The target is a rhodanese domain-containing protein from Phaeodactylum tricornutum.

Target sequence: MQSLLADLDTNGRGKTRTVALDVRSPAEVSQTGPLSPSVITFPLNLIQEGAFAMPEKEFQKKYGIAKPLPDERLVFSCKSGMRAGMAADIAAKAGYKNVVVYPGGSAEWF

Starting binder: DHLSESDRILREFIYNILYIIWKAYRNGKISKKTAKSIFRIFMEIAREAGDKELLEEIEDAYKDILA

In silico complex, binder last:
Amino acid sequence: MQSLLADLDTNGRGKTRTVALDVRSPAEVSQTGPLSPSVITFPLNLIQEGAFAMPEKEFQKKYGIAKPLPDERLVFSCKSGMRAGMAADIAAKAGYKNVVVYPGGSAEWF
Amino acid sequence: DHLSESDRILREFIYNILYIIWKAYRNGKISKKTAKSIFRIFMEIAREAGDKELLEEIEDAYKDILA
């Protein structure tokens, strides 16, 4: 995970084809700070409510980032890995082909 | 961290169970009420075991997905 984040921070989403999403609540992320500058806070409740079913333009307008493409690598993190696994399950069912769960989450990073 | 091997195995077992229960709820196989009850049981198990970290993880997931 740390080498993946270093590559993402250095080369960016376009070159790495990777989107890293922290599914903890905004309050949790506020307490610890983000895991790296490239990790996007994207709470699990938004994913459970259907964020990945949303059209790309609506997604961009609502969340301020380009919607992850089906062939991009989605990396989910949380505190322990449990919520990240839930997010990964939803993403896979929404058609994302390359989904990774980081099992250690934020507890391993701080 | 002085967490024993058996305690670590128990935590992973509980996480896997709760993930399965959440999937059952999402798939309409059990009600939200049933899923909530099961999560609360495992919160109490964590509390009785004195595993504060496990308790907090279950509570955070409950708040995010069932509350």

All the structures and outcomes here are computed predictions, and none has been checked at the bench.

Round 1 is W22E, which likely makes the binder looser than the incumbent, here the starting design. In the binder's first helix, Trp22 hydrogen bonds to the target's Gln48 and lies against its Met86, Asp89 and Ile90. With glutamate there, the model cannot place the binder reliably. Presumably a small, charged side chain covers the methionine and isoleucine poorly and is unwelcome beside Asp89. Trp22 stays.

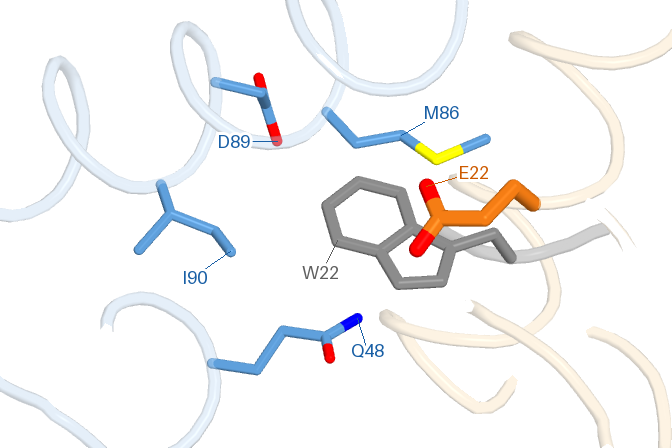
W22E beside Gln48, Met86, Asp89 and Ile90, with the old side chain gray, the new one orange and the target's residues blue. In every panel, a dashed line is a polar contact in that particular model; the text goes by what most predictions agree on, which may be fewer bonds.

Round 2 is D64A, and its predicted effect on binding, judged against the incumbent, is a large improvement. Asp64, in the binder's third helix, forms a salt bridge with the target's Arg83 but also sits near the target's Glu28. Alanine gives up the bridge and settles against the target's Leu44 and Asn45. Removing a repulsion and gaining a close fit seem to outweigh the lost ion pair, even though the binder's Glu57 now comes near Glu28. This variant becomes the incumbent.

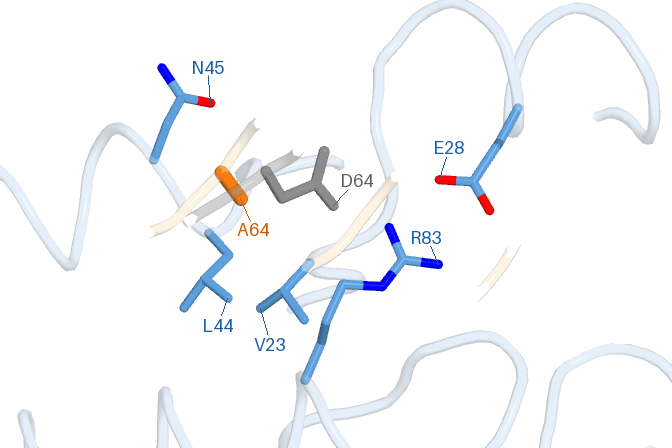
D64A with the target's Glu28, Leu44, Asn45 and Arg83.

In round 3, with F39V in place, the binder is predicted to underperform the incumbent by a wide margin. Phe39, in the second helix, only grazes the target's Met86, yet the valine variant has no dependable bound arrangement. So slight a contact hardly explains that. The ring may instead support the binder's own helical bundle, which a smaller, beta-branched residue would do less well. Phe39 is kept.

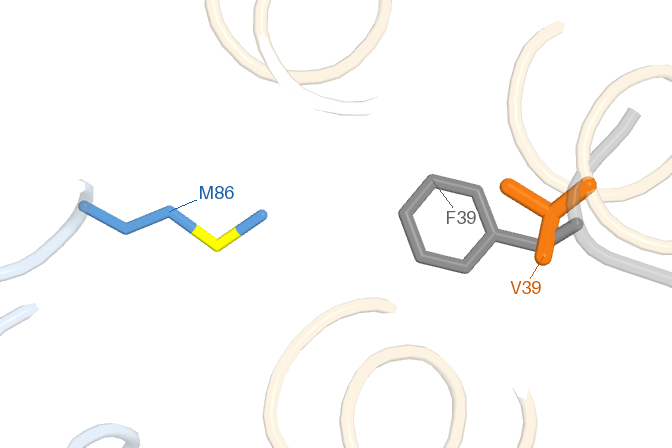
F39V near the target's Met86.

Round 4 combines E12R and Y19F, and by the model's reckoning this variant is a stronger binder than the incumbent. Both sit in the first helix. Glu12 has no lasting contact with the target, while Arg12 brushes its Glu108 and Trp109. Phe19 rests on the target's Gly85 and Met86 just as Tyr19 does. A positive charge may suit the neighborhood of Glu108, and a ring without a hydroxyl may suit the nonpolar patch, but the credit cannot be divided. Both mutations are carried forward.

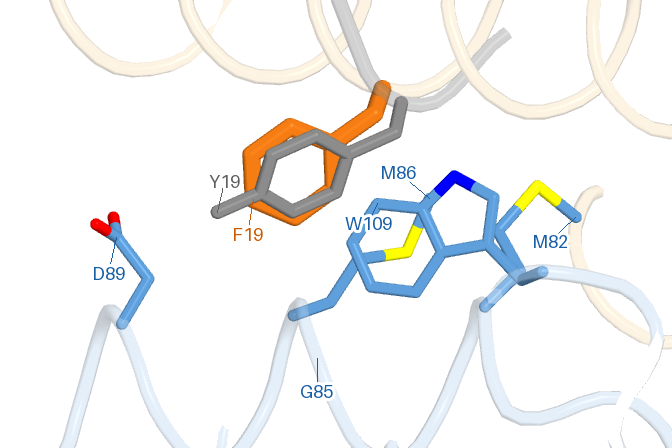
Y19F with the target's Met82, Gly85, Met86, Asp89 and Trp109.

Round 5 pairs W22Y with K23R, for a large predicted loss of affinity. The binder's Tyr22 keeps the hydrogen bond to the target's Gln48 and the contact with Met86, but no longer covers Asp89 or Ile90. Arg23 preserves the salt bridge that Lys23 makes with the target's Asp89. The smaller ring is the natural suspect, although the arginine is not tested alone. Neither is adopted.

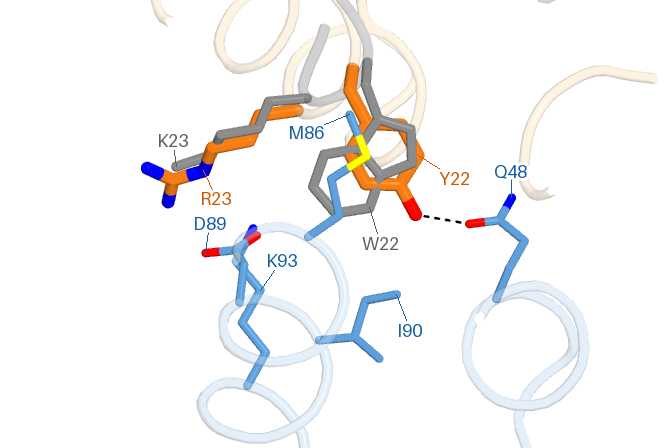
W22Y and K23R with the target's Gln48, Met86, Asp89, Ile90 and Lys93.

Round 6 is I38V, which likely leaves the binder neither tighter nor looser than the incumbent. Neither side chain at this second-helix position makes sustained contact with the target, and the binder apparently tolerates losing a methyl group here. The incumbent stands.

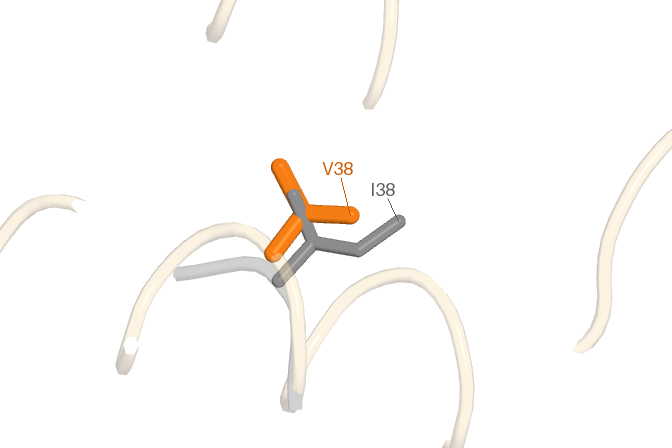
I38V, with no target residue near enough to draw.

Round 7 brings R26Y and E53R, whose joint effect on predicted binding is about neutral. The binder's Arg26 hydrogen bonds to the target's Gln48, including its backbone, and touches Ile90, whereas tyrosine simply rests against both. In the third helix, Glu53 lies on the target's Lys79 and near the like-charged Glu108, while Arg53 forms a salt bridge with Glu108 and touches Trp109. The binder's Arg11 and Arg12 also reach the target's Phe110. Gains at one end may offset lost hydrogen bonds at the other, or both mutations may matter little. Neither is kept.

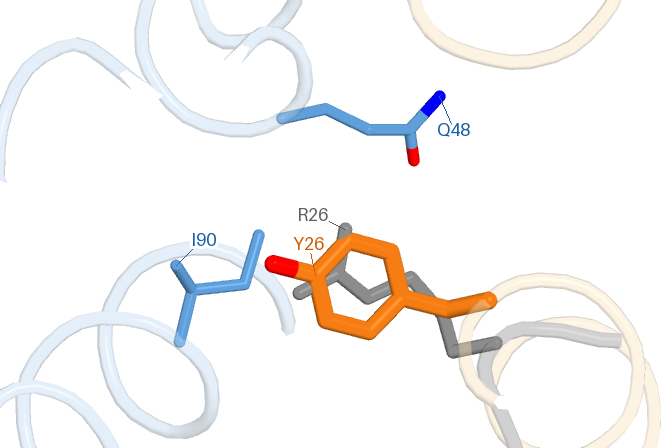
R26Y beside the target's Gln48 and Ile90.

In round 8, with A61D in place, the modelled binder falls far behind the incumbent. Ala61, in the third helix, sits against the target's Arg83. Aspartate makes a salt bridge with that arginine and touches the target's Met82, which sounds attractive. However, a carboxylate in a snug site must shed water and needs more room than a methyl group, and the bridge probably fails to repay those costs. Ala61 stays.

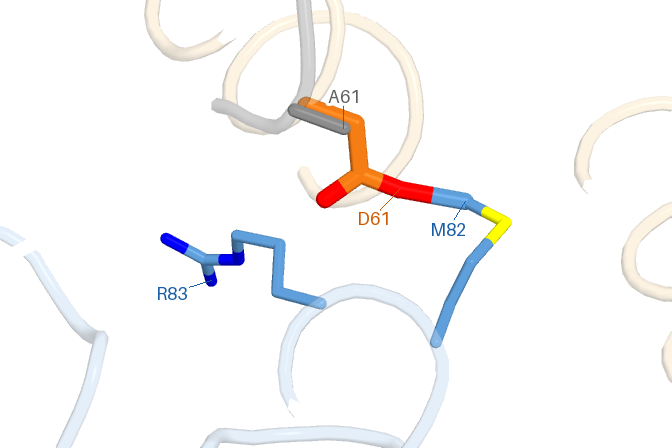
A61D with the target's Met82 and Arg83.

Round 9 is E57R, which the model reckons a much weaker binder than the incumbent. Glu57, also in the third helix, touches the target's Lys79, hydrogen bonds to Ser80 and forms a salt bridge with Arg83. Arginine keeps only a contact with Ser80, and the binder shifts on the target, separating its Ala61 from Arg83 and its Ala64 from Leu44. A positive charge between the target's lysine and arginine is a plausible cause. Glu57 is retained.

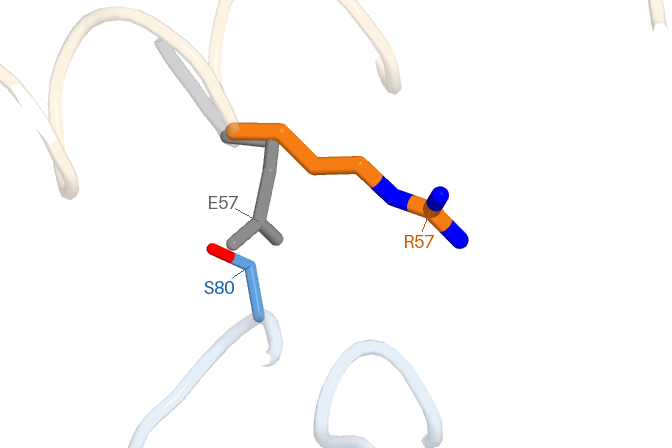
E57R by the target's Ser80, with the old binder overlaid on the new pose.

Round 10 is D60N, and it gives a predicted gain in affinity. The binder's Asp60, in the third helix, sits close to the target's Glu28, acid against acid. Asparagine is nearly the same size but uncharged, and its amide can donate a hydrogen bond. It makes one to Glu28 and also lies against the target's Arg83. Turning repulsion into attraction seems worth more than the salt bridge that disappears between the binder's Glu56 and the target's Lys79. D60N joins the incumbent.

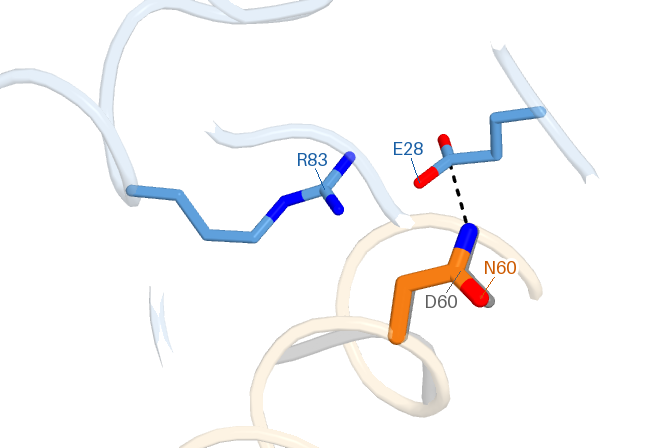
D60N with the target's Glu28 and Arg83.

Round 11 is Y25H, which likely loosens binding relative to the incumbent. Tyr25, in the first helix, just skims the target's Gln48, and histidine makes no persistent contact. The binder's Arg26 also ends up near the target's Lys93, a like charge, and its Asn60 stops resting on Glu28. These small changes do not clearly account for the result. Tyr25 stays.

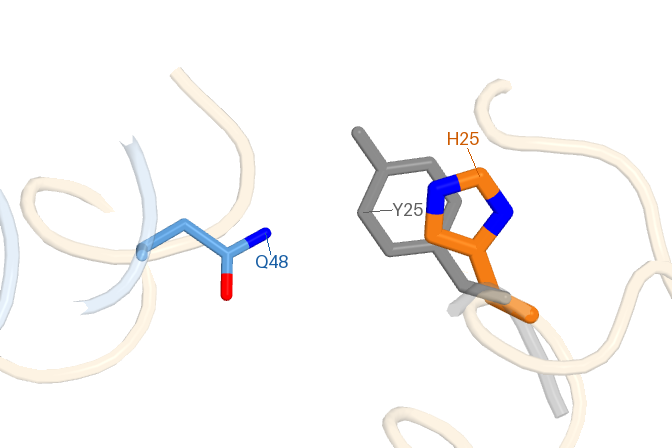
Y25H near the target's Gln48.

Round 12 is T34E, and its computed effect on binding is essentially neutral. Neither threonine nor glutamate engages the target from this spot in the second helix, so the added charge probably faces solvent. The binder's Ala64 loses touch with the target's Asn45 at no evident cost. The incumbent is unchanged.

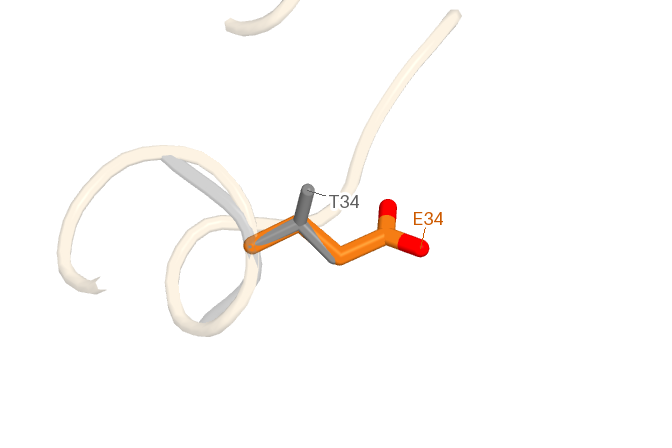
T34E, with no target residue within drawing range.

In round 13, with R12F and Y15R in place, the binder is expected to underperform the incumbent. Its Tyr15 spreads across the target's Ser80, Met82, Glu108 and Trp109 and hydrogen bonds to Glu108, while Arg15 reaches only Met82. Phe12 loses the contact that Arg12 has with Trp109, and the binder's Glu57 loses its salt bridge to the target's Arg83. Giving up the well-seated tyrosine could explain the result, but either mutation may contribute. Both are dropped.

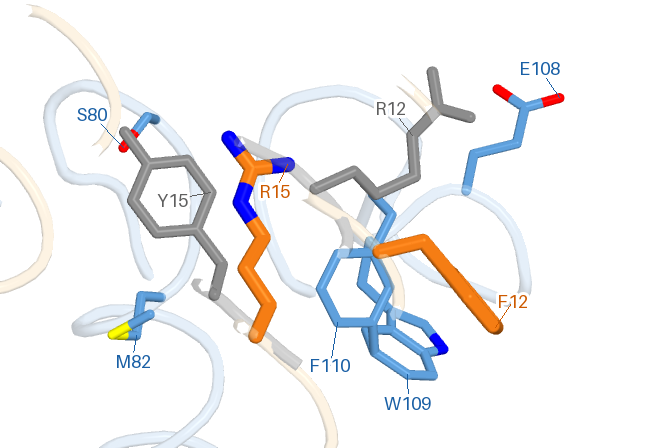
Y15R and R12F with the target's Ser80, Met82, Glu108, Trp109 and Phe110.

Round 14 combines R12K and F39I, and by the model's reckoning the variant binds far more weakly than the incumbent. The binder's Lys12 keeps the positive charge but misses the target's Trp109, and Ile39 loses the light touch on Met86. Farther off, the binder's Asn60 lets go of Glu28 and its Ala61 moves from Arg83 to Met82. Together with F39V, this suggests that a beta-branched residue is a poor substitute for Phe39, though the lysine may share the blame. Neither is carried forward.

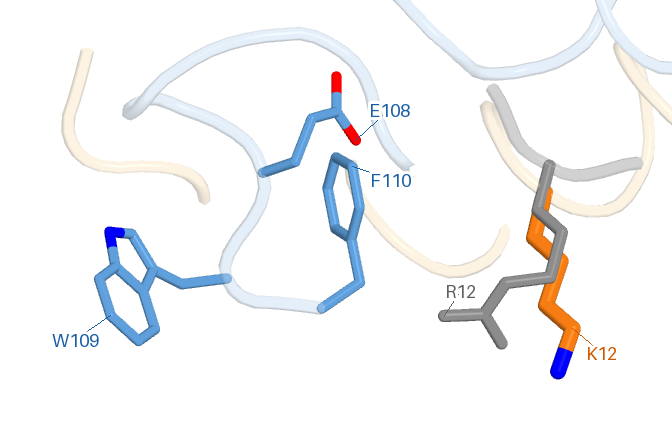
R12K with the target's Glu108, Trp109 and Phe110.

Round 15 is W22V, and predicted affinity drops sharply. Valine is nonpolar but short, and it holds none of the tryptophan's contacts with the target's Gln48, Met86, Asp89 and Ile90. The binder moves, and its Phe19 leaves Met86 and meets the target's Gly81. Hydrophobicity alone seems insufficient here, so Trp22 stays.

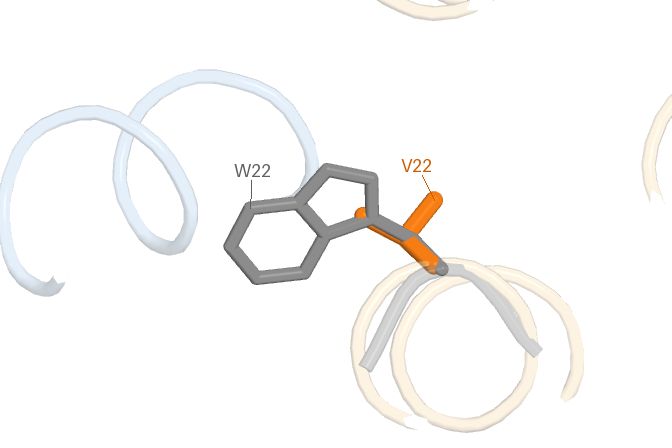
W22V, with the old binder overlaid on the new pose and no target residue close enough to show.

Round 16 is E56F, which likely makes the binder looser than the incumbent. Glu56, in the third helix, has only a glancing contact with the target's Lys79. Phenylalanine lies against the target's Glu28 instead, and the binder's Asn60 loses its hydrogen bond to that residue. The ring appears to displace a good polar partner while offering the carboxylate little in return. Glu56 is kept.

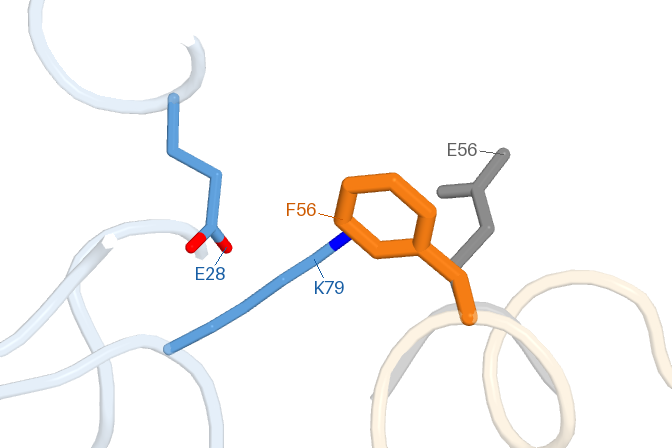
E56F with the target's Glu28 and Lys79.

Round 17 is W22M, and its predicted effect on binding is a large reduction. Methionine is longer and more flexible than valine, yet it too finds no stable contact with the target. The binder shifts again, with its Phe19 leaving the target's Gly85 and Met86 for Gly81 and Met82. Taken with the other substitutions here, this suggests that the broad indole holds the first helix in register. Trp22 remains.

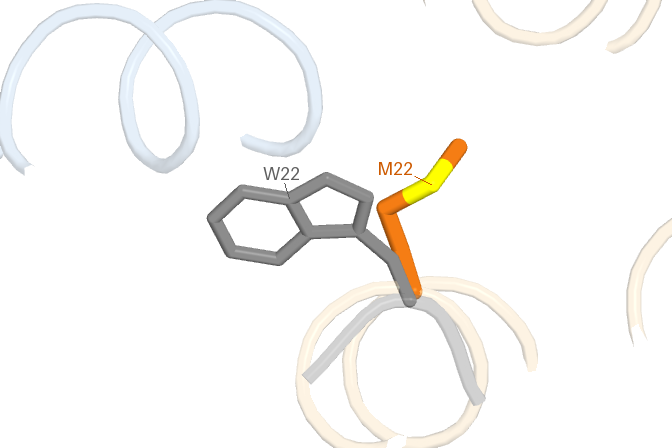
W22M, with the old binder superimposed on the new pose and no target residue near enough to draw.

In round 18, with N16M and R26M in place, the binder is predicted to roughly match the incumbent. Met16, in the first helix, loses the hydrogen bond that Asn16 makes to the target's Trp109. Met26 still touches the target's Gln48, but gives up the arginine's hydrogen bond to its backbone and the contact with Ile90. These peripheral hydrogen bonds may be worth little, since water can replace them. Neither mutation is adopted.

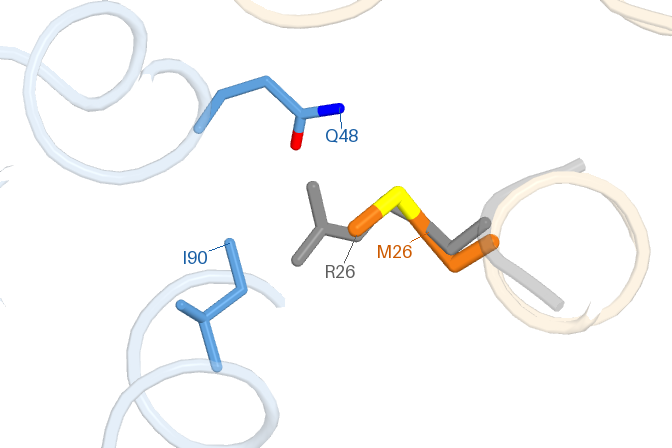
R26M beside the target's Gln48 and Ile90.

The best design overall is the incumbent from round 10, which carries E12R, Y19F, D60N and D64A. It is predicted to bind far better than the start, and its interface is modelled with confidence.

Final binder: DHLSESDRILRRFIYNILFIIWKAYRNGKISKKTAKSIFRIFMEIAREAGDKELLEEIENAYKAILA

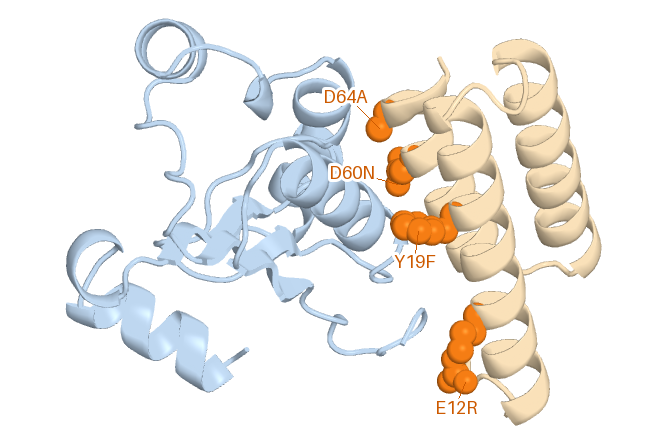
The whole final complex, with the target pale blue, the binder pale orange and the side chains that differ from the start as orange spheres.

On the binder's first helix, the predictions favor aromatic side chains. The clearest preference is for Trp22, spanning the target's Gln48, Met86, Asp89 and Ile90, where every replacement tried does worse. The binder's Phe19 covers Gly85 and Met86, and its Tyr15 lies between Met82 and Trp109 while hydrogen bonding to Glu108. Around these, Lys23 pairs with the target's Asp89, Arg11 pairs with Glu108 and Arg12 touches Trp109, though their individual worth is not isolated.

On the third helix, the predictions favor careful placement of charge. Binder position 57 suits a glutamate facing the target's Ser80 and Arg83, position 60 a neutral hydrogen-bond donor for Glu28, and positions 61 and 64 small, uncharged residues. Next to them, the binder's Ile65 rests on the target's Leu44, Gln48 and Met86.

The model disfavors aspartate at binder positions 60, 61 and 64, even where it makes a salt bridge with Arg83, as well as arginine at 57 and phenylalanine at 56. It also favors leaving Tyr25 and Phe39 alone, little as they touch the target. Positions 34 and 38 appear tolerant of the changes tried, as do 16, 26 and 53 within the pairs tested.